# Tuning a minibinder against the monooxygenase HmoA

A tryptophan on a β-strand is the landmark of this site on HmoA, a heme-degrading monooxygenase from Geodermatophilaceae. Beside the strand, helices present a second tryptophan, a methionine and several charged side chains.

The target sequence is: MMTVLTTSKLRPGGEAEWDAAMRERFESAQRKPGWVSGQLLTPEDDPLSRVIVGTWNSREDWMAWHDDPAFLEKRTLLERLESAPNVTRWFHVVADARAGG

The starting binder, a helical protein of 81 residues, is: RTDEEEEAYGRASLEANGMSEEVQERFVRLLRSAYSPDIPAAIEEAFEGLSPEEILQVSFALRARSKSPEFRRQVREYVLR

Every structure and effect described here is computed, and none is measured. Each variant puts one mutation into the binder and is compared with the baseline, the best design so far.

## 1. R65K

Binder Arg65, on helix 4, forms a salt bridge with target Glu79 but lies near the like charge of target Arg75. Is lysine a favourable change here?

No, it is predicted to be unfavourable, and the starting design remains the baseline. Lys65 has no lasting target contact, and binder Arg63 leaves target Met63 for Glu79 and Arg75. The shorter lysine probably holds the salt bridge poorly, despite having the same charge.

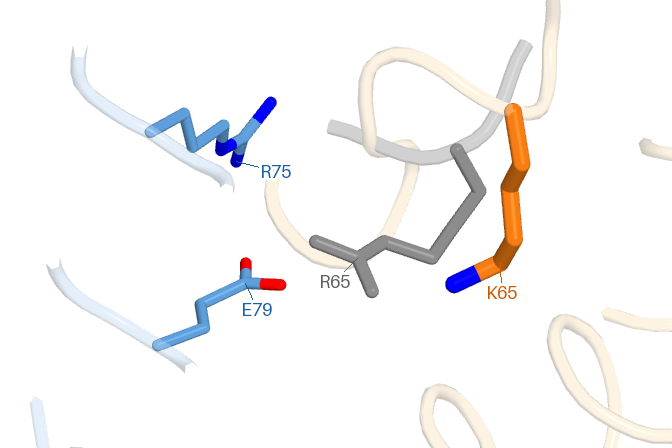
R65K is shown with the old side chain in gray, the new one in orange, and target Arg75 and Glu79 in blue. These views use one predicted model apiece and draw its polar contacts as dashes; some don't hold up in repeat predictions, and the text doesn't count them.

## 2. S13I

On helix 1, binder Ser13 only grazes target Pro85 and Asn86. Does isoleucine affect binding?

It doesn't appear to in the prediction, so serine stays. Ile13 merely brushes Pro85, and its extra hydrophobic surface presumably gets too little burial to matter.

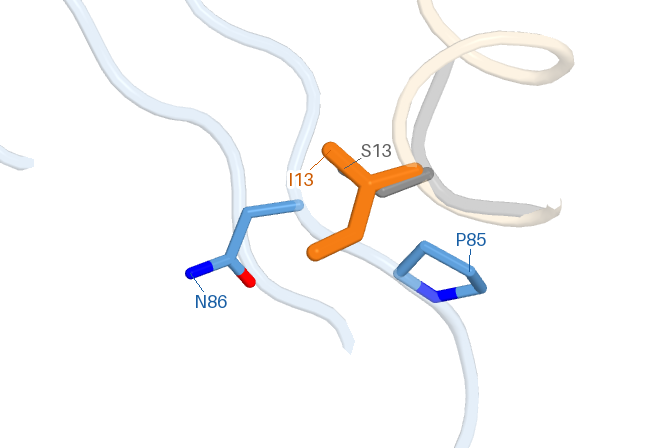
S13I is shown beside target Pro85 and Asn86.

## 3. F60L

Binder Phe60, on helix 4, rests against target Trp62, His66, Thr88 and Trp90. What's the verdict on leucine?

Favourable: predicted binding improves, and F60L joins the baseline. Leu60 gives up His66 but keeps Thr88 and both tryptophans. A smaller, branched hydrophobic side chain may settle between the target's helix and strand more easily than a rigid ring does.

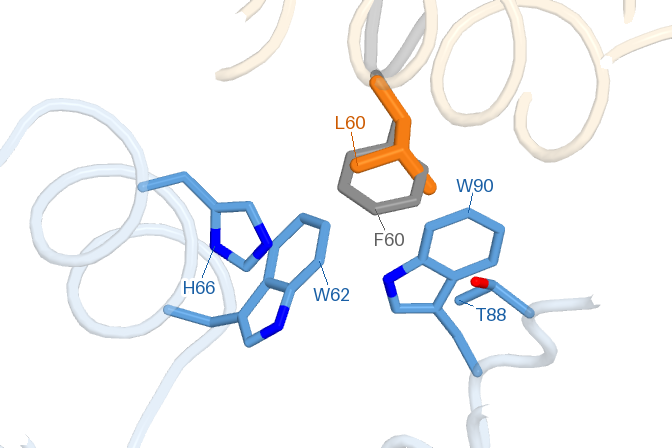
F60L is shown among target Trp62, His66, Thr88 and Trp90.

## 4. Q57M

In the new baseline, binder Gln57 on helix 4 lies against target Trp90 and hydrogen-bonds to the backbone of target Thr88. Does methionine push affinity up or down?

Down, by prediction, so glutamine stays. Met57 still touches Trp90, but the hydrogen bond is gone. The likely lesson is that glutamine's amide satisfies the strand's backbone in a way that a nonpolar chain of similar length cannot.

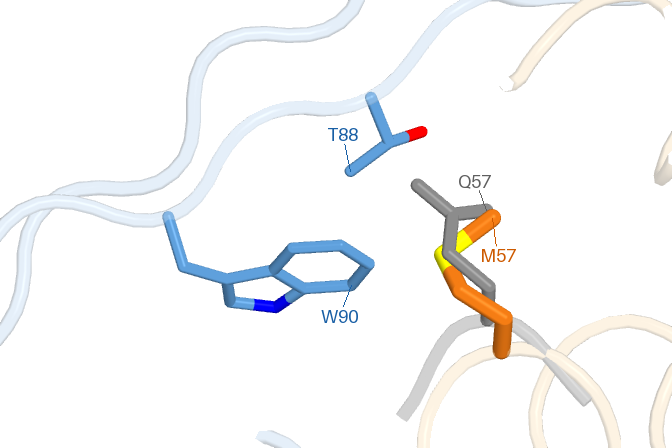
Q57M is shown with target Thr88 and Trp90.

## 5. V79Y

Binder Val79, on helix 5, leans on target Met63. How does tyrosine affect recognition of the target?

Predicted recognition suffers, and the variant is dropped. Tyr79 loses Met63 and only skims target Arg59, while binder Leu80 parts from both. The large ring seems unable to use valine's space, unsettling its neighbour as well.

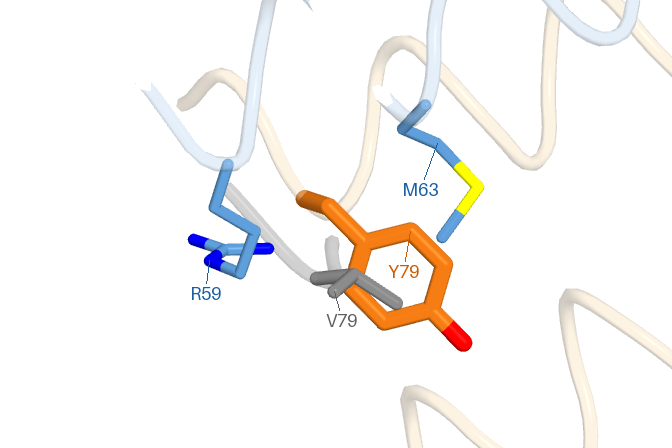
V79Y is shown with target Arg59 and Met63.

## 6. S59N

Binder Ser59, on helix 4, makes only glancing contact with target Met63. With asparagine here, would the binder lose its grip?

No, its modelled grip stays about the same, and the baseline stands. Asn59 is just as marginal against Met63, which suggests that neither small polar residue contributes much. Binder Leu80 loses touch with target Arg59 at no evident cost.

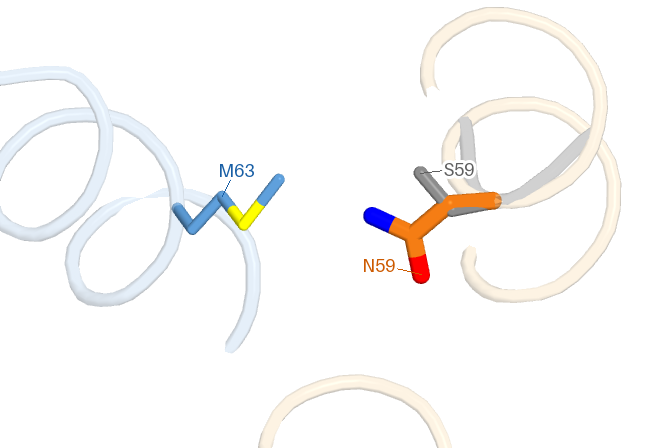
S59N is shown near target Met63.

## 7. L80Y

Binder Leu80, on helix 5, nestles against target Arg59, Glu60 and Met63. Would tyrosine be a favourable replacement?

No, the prediction is unfavourable, and leucine is kept. Tyr80 reaches the same residues, and binder Arg72 gains a salt bridge to target Asp67, but binder Val79 comes off Met63. The ring may be too bulky for both binder residues to sit snugly.

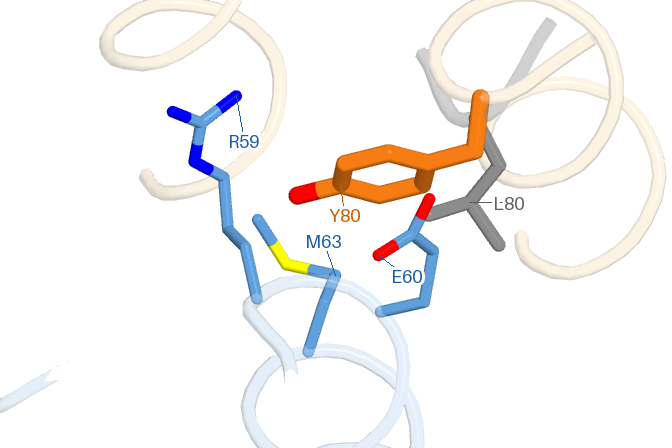
L80Y is shown against target Arg59, Glu60 and Met63.

## 8. N17Y

From helix 1, binder Asn17 hydrogen-bonds to the target backbone at Asn86 and Thr88 and touches Val87 between them. Does tyrosine change how well the binder binds?

It seems to: predicted binding weakens, so asparagine remains. Tyr17 keeps Val87 and the Thr88 bond but loses Asn86. Binder Leu56 also leaves target Trp90, and binder Leu60 leaves Thr88. A poorer fit along the strand apparently outweighs a new salt bridge from binder Arg72 to target Asp67.

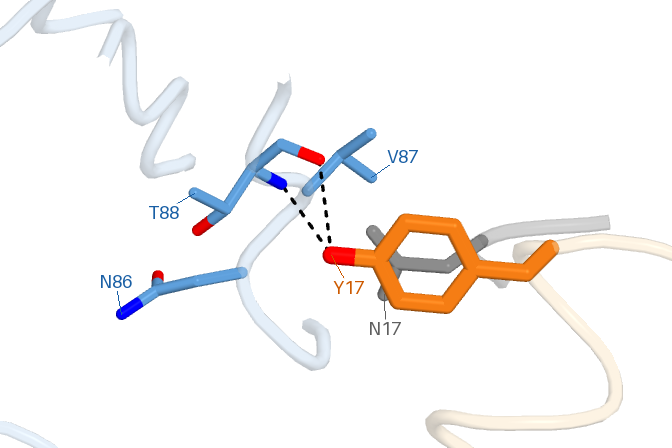
N17Y is shown alongside target Asn86, Val87 and Thr88.

## 9. Y9K

Binder Tyr9, on helix 1, lies against target Glu79. What's the verdict on putting lysine next to that acid?

Neutral: computed binding is essentially unchanged, and tyrosine stays. Lys9 only grazes Glu79 and forms no salt bridge, while binder Ala16 picks up target Pro85. Opposite charges need not pair, perhaps because water competes well for them here.

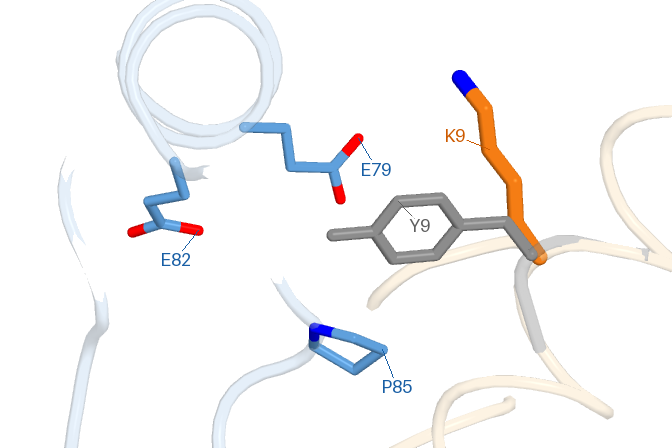
Y9K is shown with target Glu79, Glu82 and Pro85.

## 10. A64R

Binder Ala64, on helix 4, touches target Arg75. Does arginine move affinity up or down?

In neither direction, the prediction suggests, so the baseline keeps alanine. Arg64 still rests on Arg75 but brings its charge close to that residue and to target Arg25. Binder Ser13 meanwhile gains contact with target Pro85, and added packing may roughly offset the repulsion.

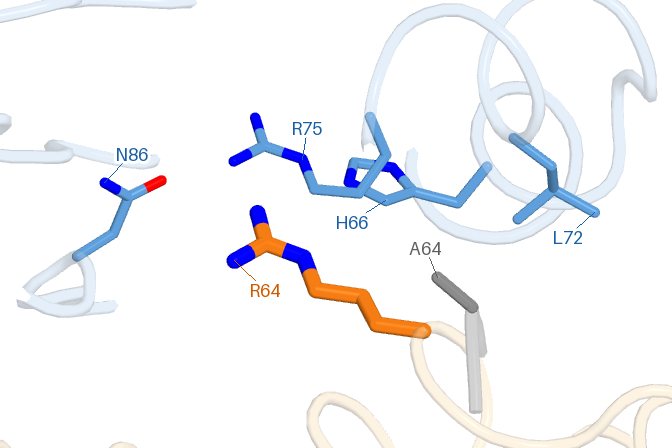
A64R is shown with target His66, Leu72, Arg75 and Asn86.

## 11. E22D

Binder Glu22 sits on helix 2 and has no persistent contact with the target. What does shortening it to aspartate do to recognition?

Predicted recognition improves, and E22D is carried forward with F60L. Asp22 has no stable target partner either, so the contacts do not explain the gain. An effect within the binder's own fold is one possibility.

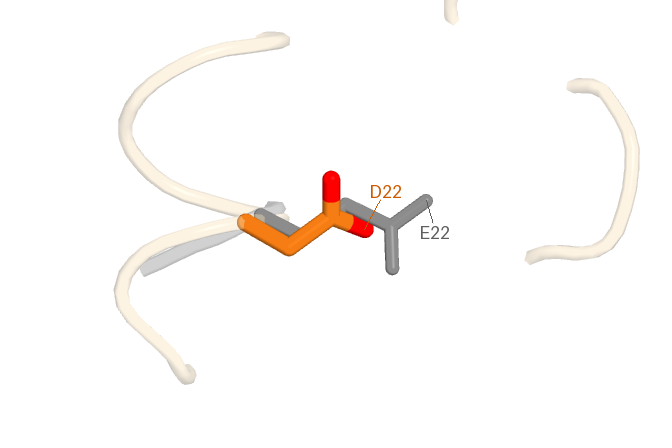
E22D is shown with no target residue close enough to be drawn.

## 12. L60Y

Binder Leu60 sits against target Trp62, Thr88 and Trp90. If it became tyrosine, would the binder lose its grip?

Yes, its predicted grip loosens greatly, and leucine stays. Tyr60 keeps those partners and adds target His66, and binder Arg1 meets target Glu79. However, binder Asn17 loses target Val87, and binder Arg63 loses its packing and backbone hydrogen bond with target Met63. Both rings tried here fare worse than leucine, which points to crowding, and tyrosine's hydroxyl may be costly to bury as well.

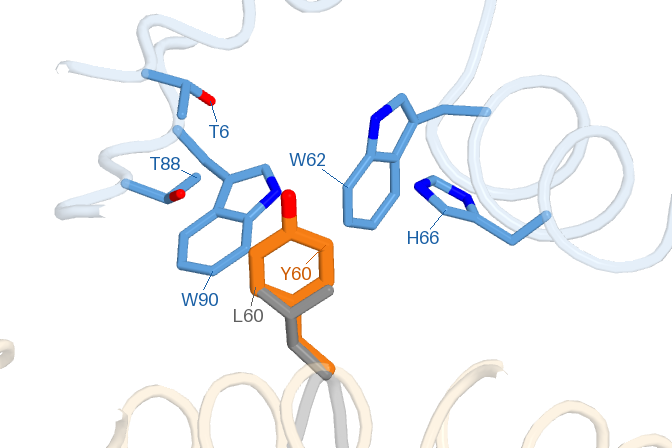
L60Y is shown among target Thr6, Trp62, His66, Thr88 and Trp90.

## 13. L80M

Binder Leu80 still spans target Arg59, Glu60 and Met63. Is methionine, similar in size but more flexible, a favourable change?

No, it is computed to be unfavourable and is set aside. Met80 retains only Glu60, binder Arg63 lets go of Met63, and binder Tyr9 loses a contact with target Pro85. Leucine's branched shape probably matters along with its hydrophobicity.

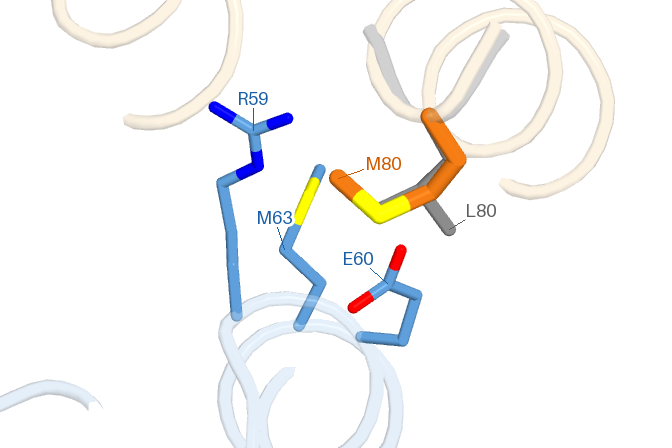
L80M is shown with target Arg59, Glu60 and Met63.

## 14. L62A

Binder Leu62 belongs to helix 4 but makes no sustained contact with the target. Does trimming it to alanine affect binding?

It seems to: predicted binding improves, and L62A enters the baseline beside F60L and E22D. Ala62 does not engage the target either, so the contacts offer no explanation. Conceivably the smaller residue lets this interface helix settle differently within the binder.

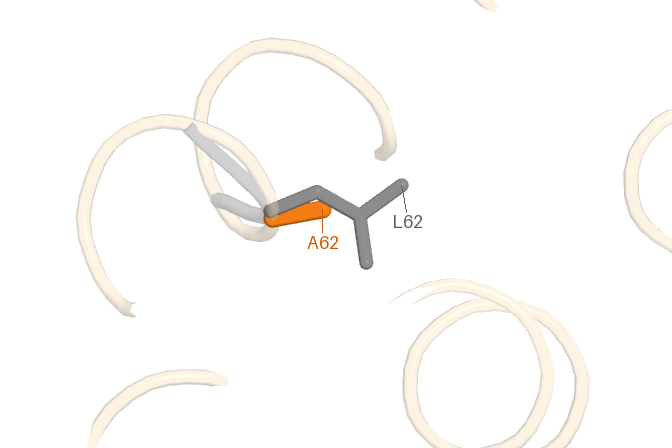
L62A is shown without target residues, as none lies near enough to draw.

## 15. L80A

Binder Leu80 keeps its place against target Arg59, Glu60 and Met63 in this baseline. What's the verdict on the same trim here?

Unfavourable, with weaker predicted binding, so leucine remains. Ala80 reaches only Glu60. Binder Arg76 gains target Ala64, but the binder's own Ala64 stops packing against target Arg75, and binder Arg72 loses the salt bridge it now makes with target Asp67. Alanine looks too short to cover a patch that leucine fits better than any replacement tried.

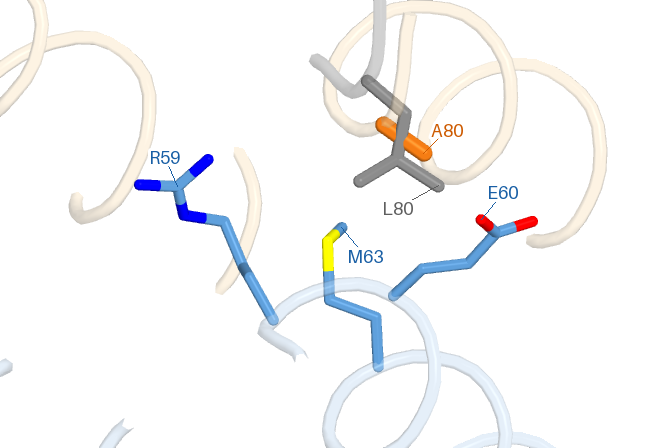
L80A is shown facing target Arg59, Glu60 and Met63.

## 16. N17H

Binder Asn17 bonds to the backbone of target Asn86 and Thr88 and touches target Val87. Does histidine, which can also donate and accept hydrogen bonds, send affinity up or down?

Sharply down in the prediction, and asparagine is retained. Like tyrosine, His17 keeps Val87 and Thr88 but misses Asn86. Binder Gln57 and Leu60 both lose Thr88, and binder Ala64 no longer rests against target Arg75. Neither ring seems able to reproduce the geometry of the compact amide.

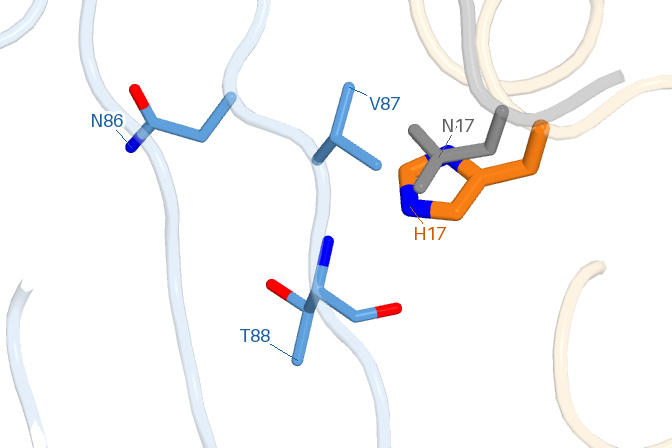
N17H is shown alongside target Asn86, Val87 and Thr88.

## 17. R63E

Binder Arg63, on helix 4, lies along target Met63, hydrogen-bonds to its backbone and forms a salt bridge with target Asp67. How does reversing the charge affect recognition?

Modelled recognition suffers, so arginine stays. Glu63 trades all those interactions for packing and a hydrogen bond with target His66, and the backbone of binder Ala64 loses its bond to target Arg75. A long, positive side chain probably suits the neighbourhood of Asp67 better than an acid does.

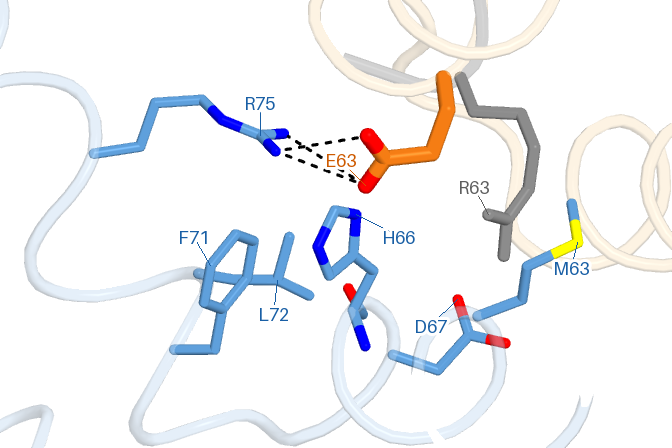
R63E is shown with target residues including Met63, His66, Asp67 and Arg75.

## 18. V79K

Binder Val79 rests on target Met63, a helical turn from the target's acidic Glu60. Would a lysine variant lose its grip?

Yes, its grip is predicted to loosen severely, and valine is kept. Lys79 finds no stable partner. Binder Leu56 and Leu60 move into contact with Met63, while binder Asn17 loses target Val87 and binder Gln57 and Leu60 lose target Thr88. Together with V79Y, this suggests that a compact nonpolar residue here helps keep the binder seated.

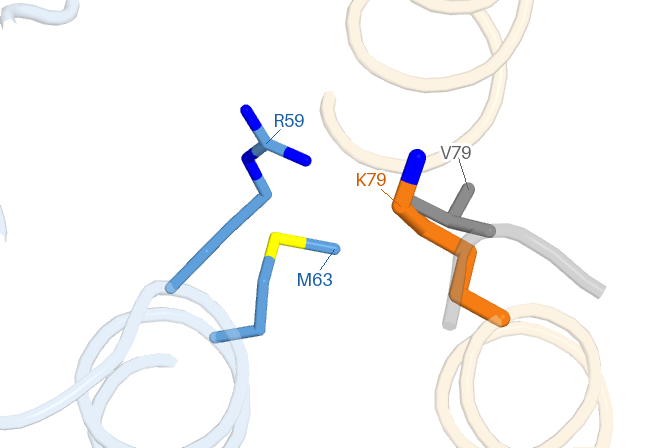
V79K is shown near target Arg59 and Met63.

## 19. R72Q

Binder Arg72, on helix 5, forms a salt bridge with target Asp67, as do binder Arg63 and Arg76. Is neutral glutamine a favourable change in this cluster?

No, it is predicted to be unfavourable, and the baseline holds. Gln72 hardly reaches Asp67. Arginine's charge and length apparently help even when the acid has other partners.

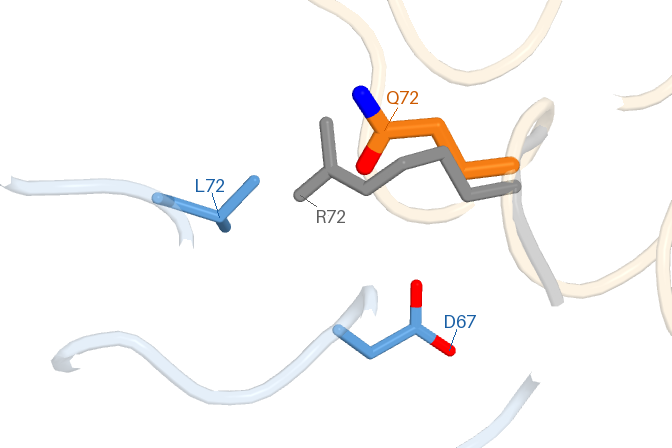
R72Q is shown with target Asp67 and Leu72.

## What this target wants from a binder

The best design overall carries E22D, F60L and L62A. It is predicted to bind far better than the starting design, and its interface is modelled with confidence.

Its sequence is: RTDEEEEAYGRASLEANGMSEDVQERFVRLLRSAYSPDIPAAIEEAFEGLSPEEILQVSLAARARSKSPEFRRQVREYVLR

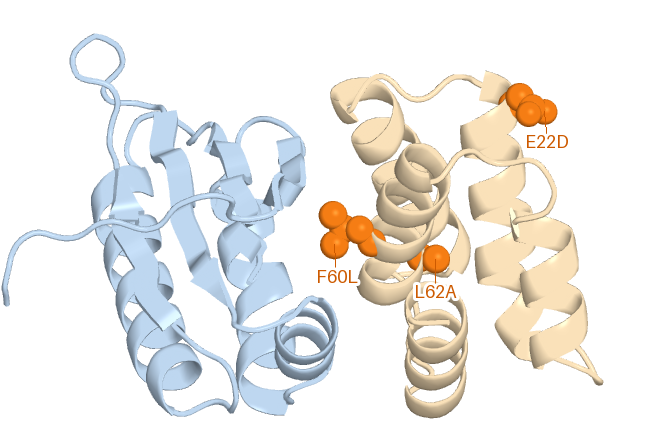
The final complex is shown with the target in pale blue, the binder in pale orange and the side chains changed by E22D, F60L and L62A as orange spheres.

The predictions favour closely fitted aliphatic side chains at two patches. Binder position 60 does best with leucine against target Trp62, Thr88 and Trp90, while binder positions 79 and 80 prefer valine and leucine around target Met63. Along the target's strand and the loop leading into it, they favour amides that bond to the backbone, supplied by binder Asn17 and Gln57. Opposite the target's acids they favour arginine, with binder Arg63 and Arg72 facing Asp67 and binder Arg65 facing Glu79.

Binder positions 9, 13, 59 and 64 each tolerate the one replacement tried. Positions outside the interface deserve attention too, since binder Asp22 and Ala62 improve predicted binding without steady contact.

The predictions argue against rings at binder positions 17, 60, 79 and 80, against a shorter or unbranched side chain at 80, and against replacing the amide at 57 or the arginines at 63, 65 and 72. They weigh most heavily against tyrosine at 60, histidine at 17 and lysine at 79, each of which also disturbs contacts well beyond its own position.